The target is adenosylcobinamide kinase from Eubacteriales: MILIIGGAYCGKENFAREYFSVHPVDCTPEEALNAPAILNLHEILWTILELGESTDAYIEQLIMQNPEAVILCDEIGMGVVPVDCLERLWREATGRACYELAKNAEKVIRVVCGIPVFLKD

The starting binder is a nanobody, numbered sequentially along its chain: QVQLQESGGGLVQPGGSLRLSCAASGSTSGIAVMGWYRQVPGKERELVATIQSNGGTYFADSARGRFTISRGNAKNTVYLQMNNLKPEDTAVYYCWSLSKSYLYYGTWGQGTQVTVSS

Backbone model:
């Protein structure tokens, strides 16, 4: 498993294509369980929260069923603290998801302004 | 290193079928995912289908329901069965693999042409 994080439009997708020769895809929560590369984990987690389901349980399932995935996720906890309860839950859930994924990932890369920083290698 | 060789491309009528094969050779023990991308000239490569070492499969929307992916007995060969082919399926089809062996490398085959026209 590889985790690639960074801000929106930071160049994560281009980095995955160029460095790993992998083309991430937009996935539904179900599709991501088998996809080779996942573009939109943060949006998947939003969908799960809207359904009132456990994001922690989903991440456990993702790790178990798709251990080889290349996972891209926006860092959404950067900026002004939201007043919306769902957006706060989403920021927290995304942070916990990335923490659990990073424990199981062989590599963790943060992309900043198109420049990769290898956090775990 | 992993080398990929595609075969089975060709010309087919709309509604017809083709079966693509990809044989992997070299350092194959670390292959985690195998599958297929396709490319129309002037466009980016798009995912068609993949199969994980655990048997999990993924299909793009354009392929779902019409294409199937399977692995050969030796696990170093992957097949794409393409049914009910349409003119928009015309492309160069590339075998693709993701290997865990050193750095999680994606590897491309040389490509095989699929042409769907009357």
């Amino acid at each position: 498993m590889i985790l690639i994080i960074g801000g929106a439009y930071c160049g994560k997708e281009n980095f995955a294509r160029e460095y790993f020769s992998v083309h991430p895809v937009d996935c539904t929560p179900e599709e991501a369980l088998n996809a080779p590369a996942i573009l939109n984990l943060h949006e998947i987690l939003w969908t799960i929260l809207e359904l009132g389901e456990s994001t922690d349980a989903y991440i456990e399932q993702l790790i178990m069923q798709n251990p080889e995935a290349v996972i891209l996720c926006d860092e959404i906890g950067m900026g002004v603290v939201p007043v919306d309860c769902l957006e706060r839950l989403w920021r927290e859930a995304t942070g916990r998801a990335c923490y659990e994924l990073a424990k199981n990932a062989e590599k963790v890369i943060r992309v900043v302004c198109g420049i990769p920083v290898f956090l775990k290698d | 290193q992993v080398q990929l060789q595609e075969s089975g491309g060709g010309l087919v009528q709309p509604g017809g079928s083709l079966r693509l094969s990809c044989a992997a050779s070299g350092s194959t023990s670390g292959i985690a995912v195998m599958g297929w991308y396709r490319q129309v000239p002037g466009k980016e490569r798009e995912l068609v289908a993949t199969i994980q070492s655990n048997g999990g499969t993924y299909f793009a929307d354009s392929a779902r329901g019409r294409f199937t992916i399977s692995r050969g007995n030796a696990k170093n060969t992957v097949y794409l069965q393409m049914n009910n082919l349409k003119p928009e399926d015309t492309a160069v089809y590339y075998c693709w693999s993701l290997s865990k062996s050193y750095l999680y490398y994606g590897t491309w085959g040389q490509g095989t042409q699929v042409t769907v026209s009357s």

All structures and outcomes here are a model's predictions, plausible but untested by experiment.

What does V33T+L98F do to the starting nanobody? It is predicted to strengthen binding greatly, and this variant becomes the incumbent. In CDR3, L98 only grazes the target's E68 and V70, whereas phenylalanine rests against the target's F20 and V70. Position 33 in CDR1 makes little contact before or after, while the binder's Y104 gains contact with target K107. Better filling of a hydrophobic patch is the likely explanation, though the two changes are not separated.

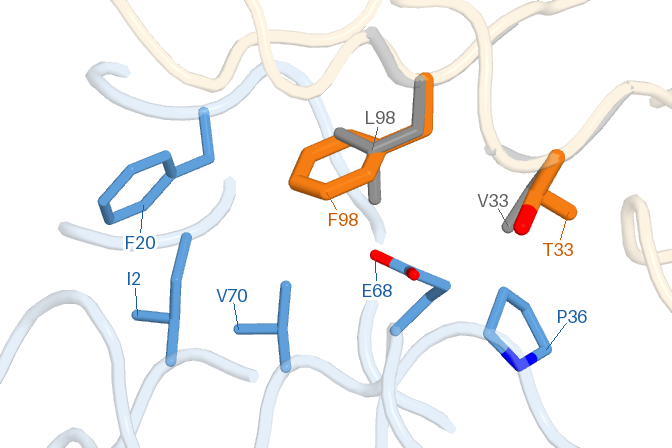
L98F and V33T near target F20, E68 and V70, with old side chains gray, new ones orange and target residues blue. Only one of the repeated predictions is pictured each time, with dashes for its possible hydrogen bonds; the discussion ignores those that don't recur across predictions.

What about T50I+Y58G, both in CDR2? The pair is predicted to be strongly deleterious, so the incumbent stays. The binder's T50 sits against target P36, and its Y58 spreads over target V25, E31, N34, A35 and P36. The variant cannot be placed reliably on the target. Glycine removes a broad aromatic surface, a plausible cost, but the bulkier isoleucine may also contribute.

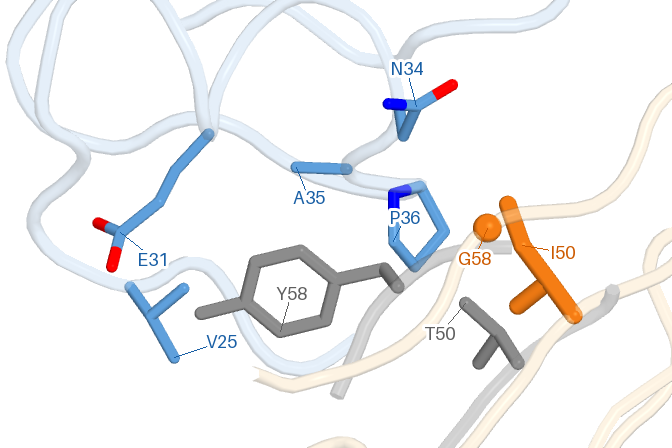
Y58G and T50I with target V25, E31, N34, A35 and P36.

How does F98N+G106A fare? It is predicted to weaken binding sharply and is dropped. In the incumbent, F98 covers target F20 and V70, while G106 makes a backbone-to-backbone hydrogen bond with that same F20. No dependable complex emerges, so we can only infer that asparagine is too small and polar, or that alanine's methyl group disturbs the backbone pairing.

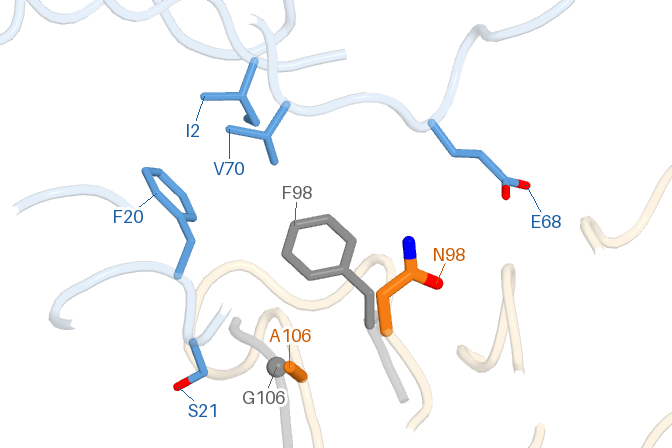
F98N and G106A beside target F20, S21 and V70.

What happens with F98W alone? It is predicted to be beneficial and gives a new incumbent. Tryptophan keeps the contacts with target F20 and V70, reaches target I2 and V22, and forms a hydrogen bond to the backbone of target E68. Indole offers more nonpolar surface than a phenyl ring, plus an NH donor, and this site appears to use both.

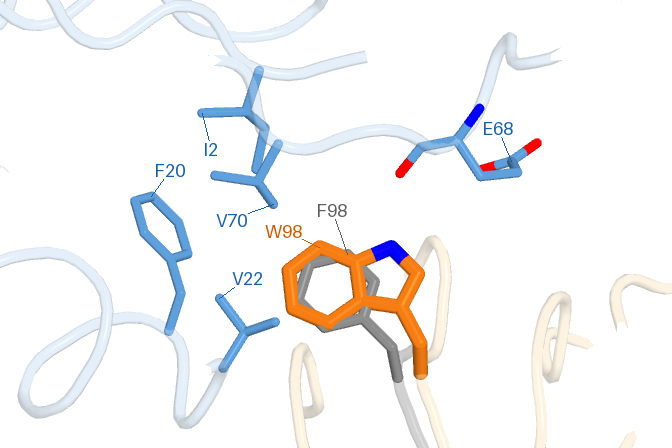
F98W among target I2, F20, V22, E68 and V70.

What follows from G56Y+Y105H? The variant is predicted to be highly deleterious and is set aside. G56 scarcely meets target N34, while tyrosine lies against target N34 and Q65. Position 105 remains loosely engaged around target F20. Elsewhere, the binder's Y37 loses its hydrogen bond to the backbone of target H23, and its W98 loses target V22. The local gain may therefore come with a poorer overall fit.

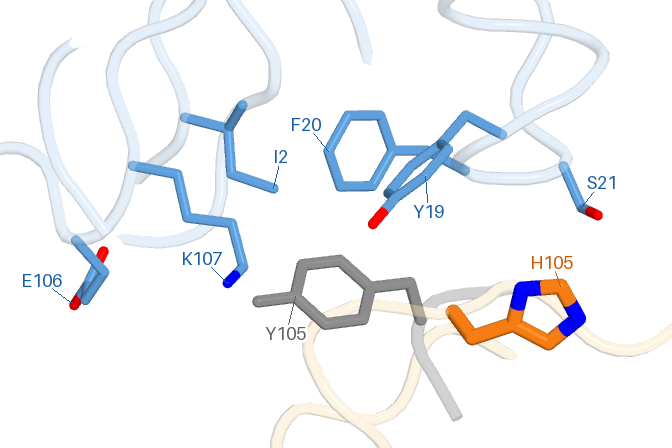
Y105H near target Y19, F20, S21 and K107.

And T57R+Y102F? This pair is predicted to be neutral, and the incumbent is retained. Old and new side chains alike only brush the target, position 57 at target N34 and position 102 at target K107. Presumably neither is engaged enough for an added charge or a missing hydroxyl to matter.

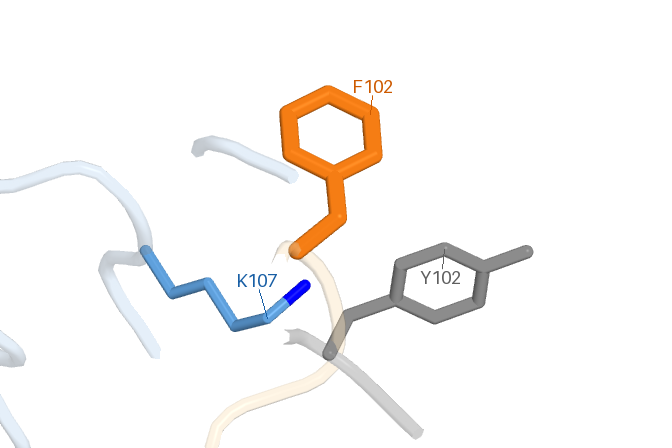
Y102F beside target K107.

What should we expect from W98S? It is predicted to weaken binding greatly, so tryptophan stays. Serine keeps no stable contact, giving up target I2, F20, V22 and V70 and the bond to the target's E68 backbone. The binder's T33 and S53 gain hydrogen bonds to E68, but its Q52 and W108 lose their interactions with target N66 and H23, respectively. This single change argues that the patch needs a large nonpolar side chain.

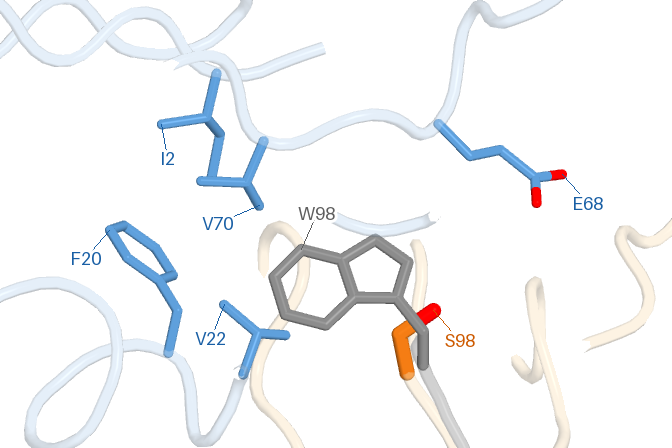
W98S with target I2, F20, V22, E68 and V70.

How is T50D received? It is predicted to be severely deleterious and is rejected. Threonine leans on target P36, and with aspartate the model settles on no clear binding mode. A carboxylate is costly to strip of water, and a nonpolar proline ring would probably offer little in return.

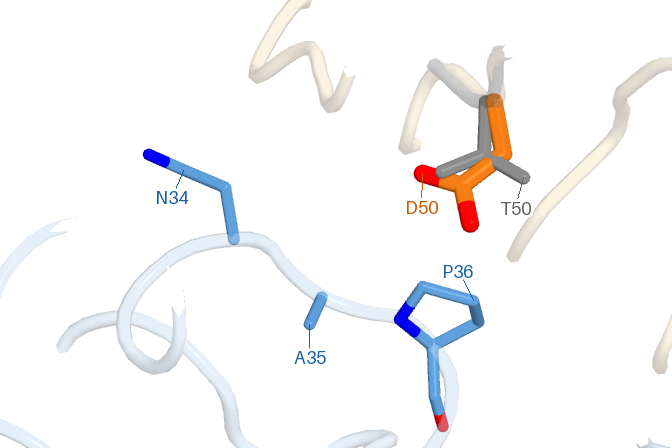
T50D overlaid on the earlier design's pose, near target N34, A35 and P36.

Where does G56A+Y58R lead? It is predicted to weaken binding markedly, leaving the incumbent in place. G56 hardly touches target N34, but Y58 covers the target from V25 and E31 across to P36. Although arginine could in principle pair with that glutamate, the variant has no trustworthy placement. A flexible charged chain may be a poor substitute for the ring, with alanine's share unknown.

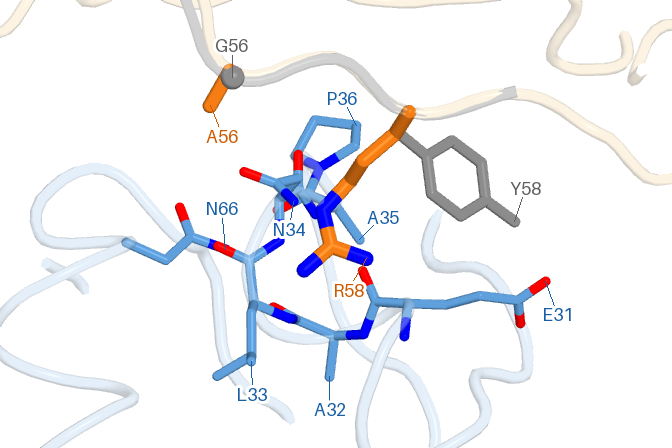
Y58R and G56A superimposed on the earlier design's pose, near target E31, N34 and P36.

What comes of T50G+G56R? The combination is predicted to be strongly deleterious and is discarded. Glycine removes the side chain that meets target P36, and arginine adds bulk where G56 skirts target N34. Either could be responsible, and the modelled complex is too uncertain to say.

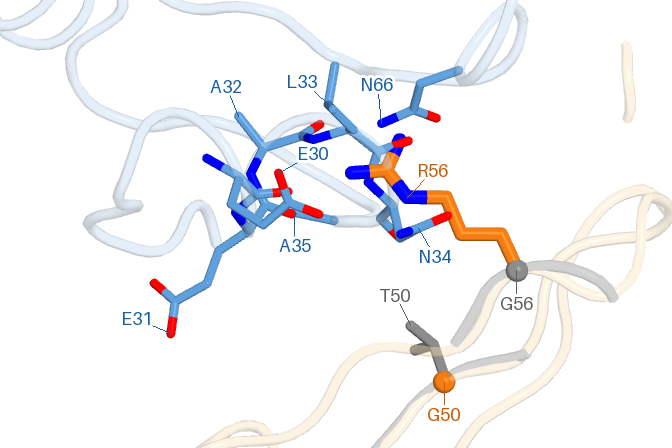
G56R and T50G laid onto the earlier design's pose, near target E31, N34, A35 and N66.

What is the effect of A32S+K100I? It is predicted to strengthen binding, and both changes enter the incumbent. In CDR1, serine keeps alanine's contact with target E68 and adds a hydrogen bond to it. In CDR3, isoleucine gives up lysine's salt bridge with E68 but nestles against target M1, E68 and E106. Exposed salt bridges are often worth little, so the new bond and packing together may outweigh that loss.

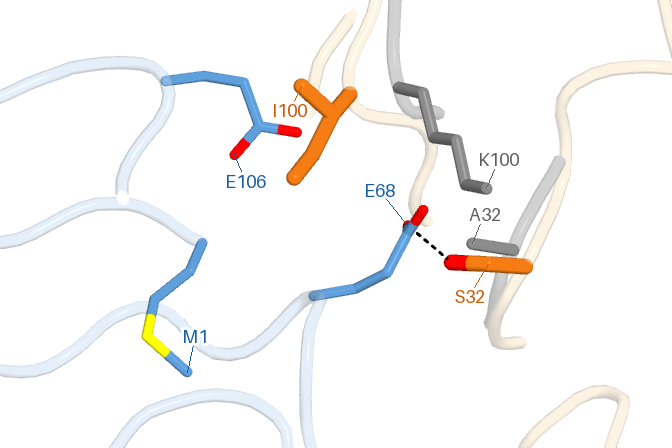
K100I and A32S with target M1, E68 and E106.

How about Q52M+Y58R? This variant is predicted to weaken binding substantially and is not kept. The binder's Q52 hydrogen-bonds to target N66 and the backbone of target N34, a role for which methionine is poorly equipped. Arginine again replaces the ring lying over target V25, E31, A35 and P36. With no reliable structure for the variant, both losses remain suspects.

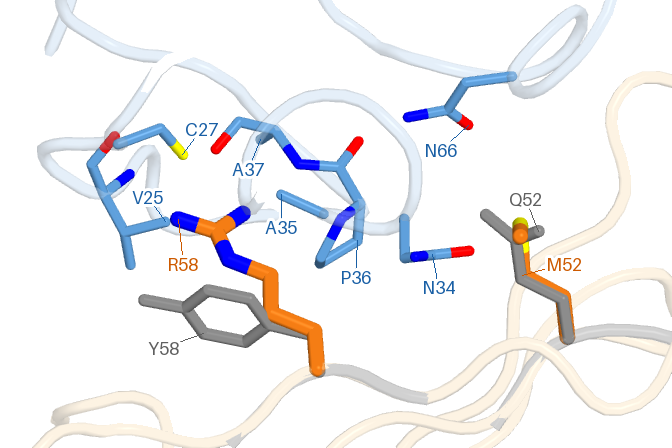
Y58R and Q52M overlaid on the earlier design's pose, near target V25, N34, P36 and N66.

What does T50Q+Y58F bring? It is predicted to be highly deleterious, and the incumbent stands. Glutamine retains target P36 and adds a hydrogen bond to the backbone of target N34. Phenylalanine meets target E31, N34 and A35 but loses V25 and P36. The binder's L47 also loses target V25, and its Y37 no longer bonds to the target's H23 backbone. This suggests a shift in seating, which we cannot blame on the missing hydroxyl alone.

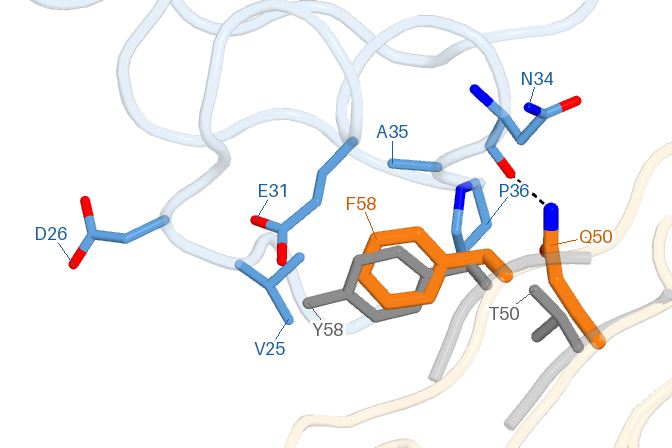
Y58F and T50Q beside target V25, E31, N34, A35 and P36.

And what of T57K? It is predicted to be neutral, so threonine remains. Lysine, like threonine and arginine before it, merely skims target N34, consistent with a side chain that lies mostly outside the interface.

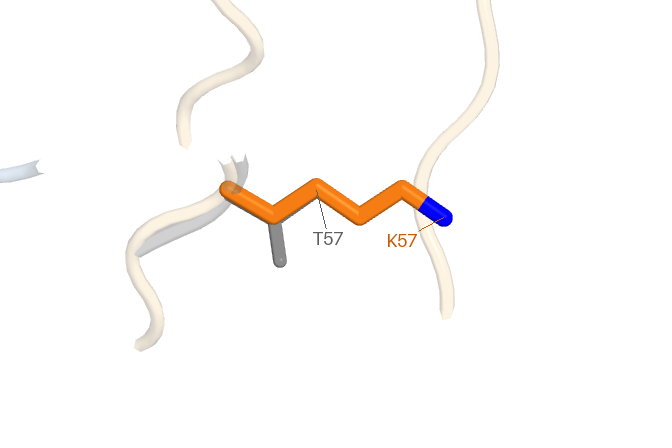
T57K, with no target residue close enough to be drawn.

How does W96N+I100H turn out? It is predicted to weaken binding severely and is passed over. The binder's W96 hydrogen-bonds to the backbone of target S21 and presses against target V22 and P36, while its I100 meets target M1, E68 and E106. The variant finds no convincing fit, perhaps because both changes trade nonpolar surface for polar groups.

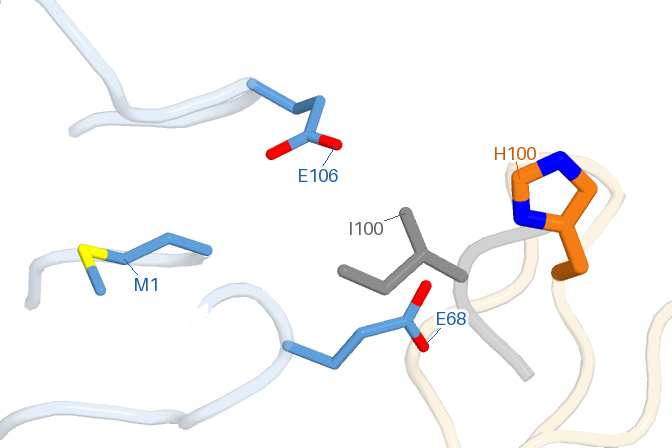
I100H superimposed on the earlier design's pose, near target M1, E68 and E106.

What results from G56R+G106V? The pair is predicted to be strongly deleterious, and neither change is adopted. G56 lies at the fringe near target N34, and G106 pairs with the backbone of target F20. The variant's position is unresolved. Branched valine might obstruct that pairing, or arginine might crowd the CDR2 edge.

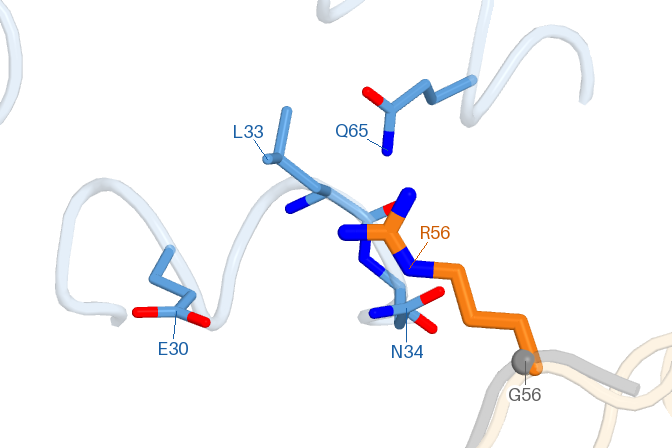
G56R laid onto the earlier design's pose, near target E30, L33, N34 and Q65.

The best design overall carries A32S+V33T+L98W+K100I and is predicted to bind far more strongly than the starting nanobody: QVQLQESGGGLVQPGGSLRLSCAASGSTSGISTMGWYRQVPGKERELVATIQSNGGTYFADSARGRFTISRGNAKNTVYLQMNNLKPEDTAVYYCWSWSISYLYYGTWGQGTQVTVSS

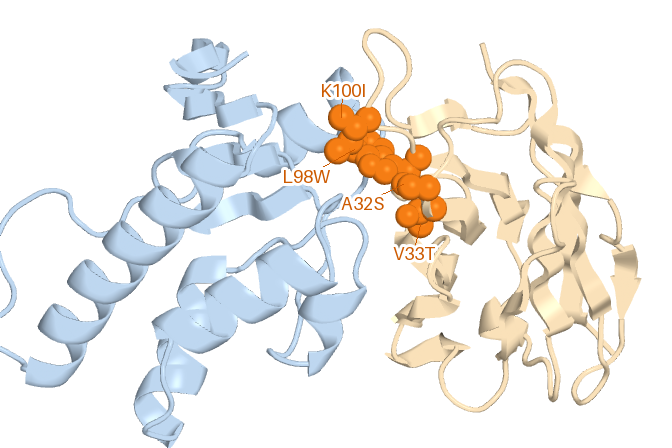
The final complex, with the target pale blue, the binder pale orange and side chains that differ from the start as orange spheres.

So what does this target want from a binder? The predictions most clearly favor a large aromatic at binder position 98, with tryptophan the best tried, covering target I2, F20, V22 and V70. Around target E68, they favor a small hydrogen-bonding residue at binder position 32 together with a hydrophobic one at 100.

They also favor keeping the binder's aromatic Y58 and W96 and its small, uncharged T50 around target P36, its Q52 amide near target N66, and its glycines at 56 and 106, although among these only T50 is changed in isolation. The framework adds contacts that no variant directly tests: Y37, R45 and W108 meet target H23, L47 meets target V25 and P36, and E44 and R64 form salt bridges with target R17 and E31.

The predictions disfavor a small polar residue at binder position 98, aspartate at 50, and combinations that remove the interface's aromatic rings or enlarge those glycines. The changes tried at the peripheral positions 57 and 102 appear tolerated but bring no expected gain.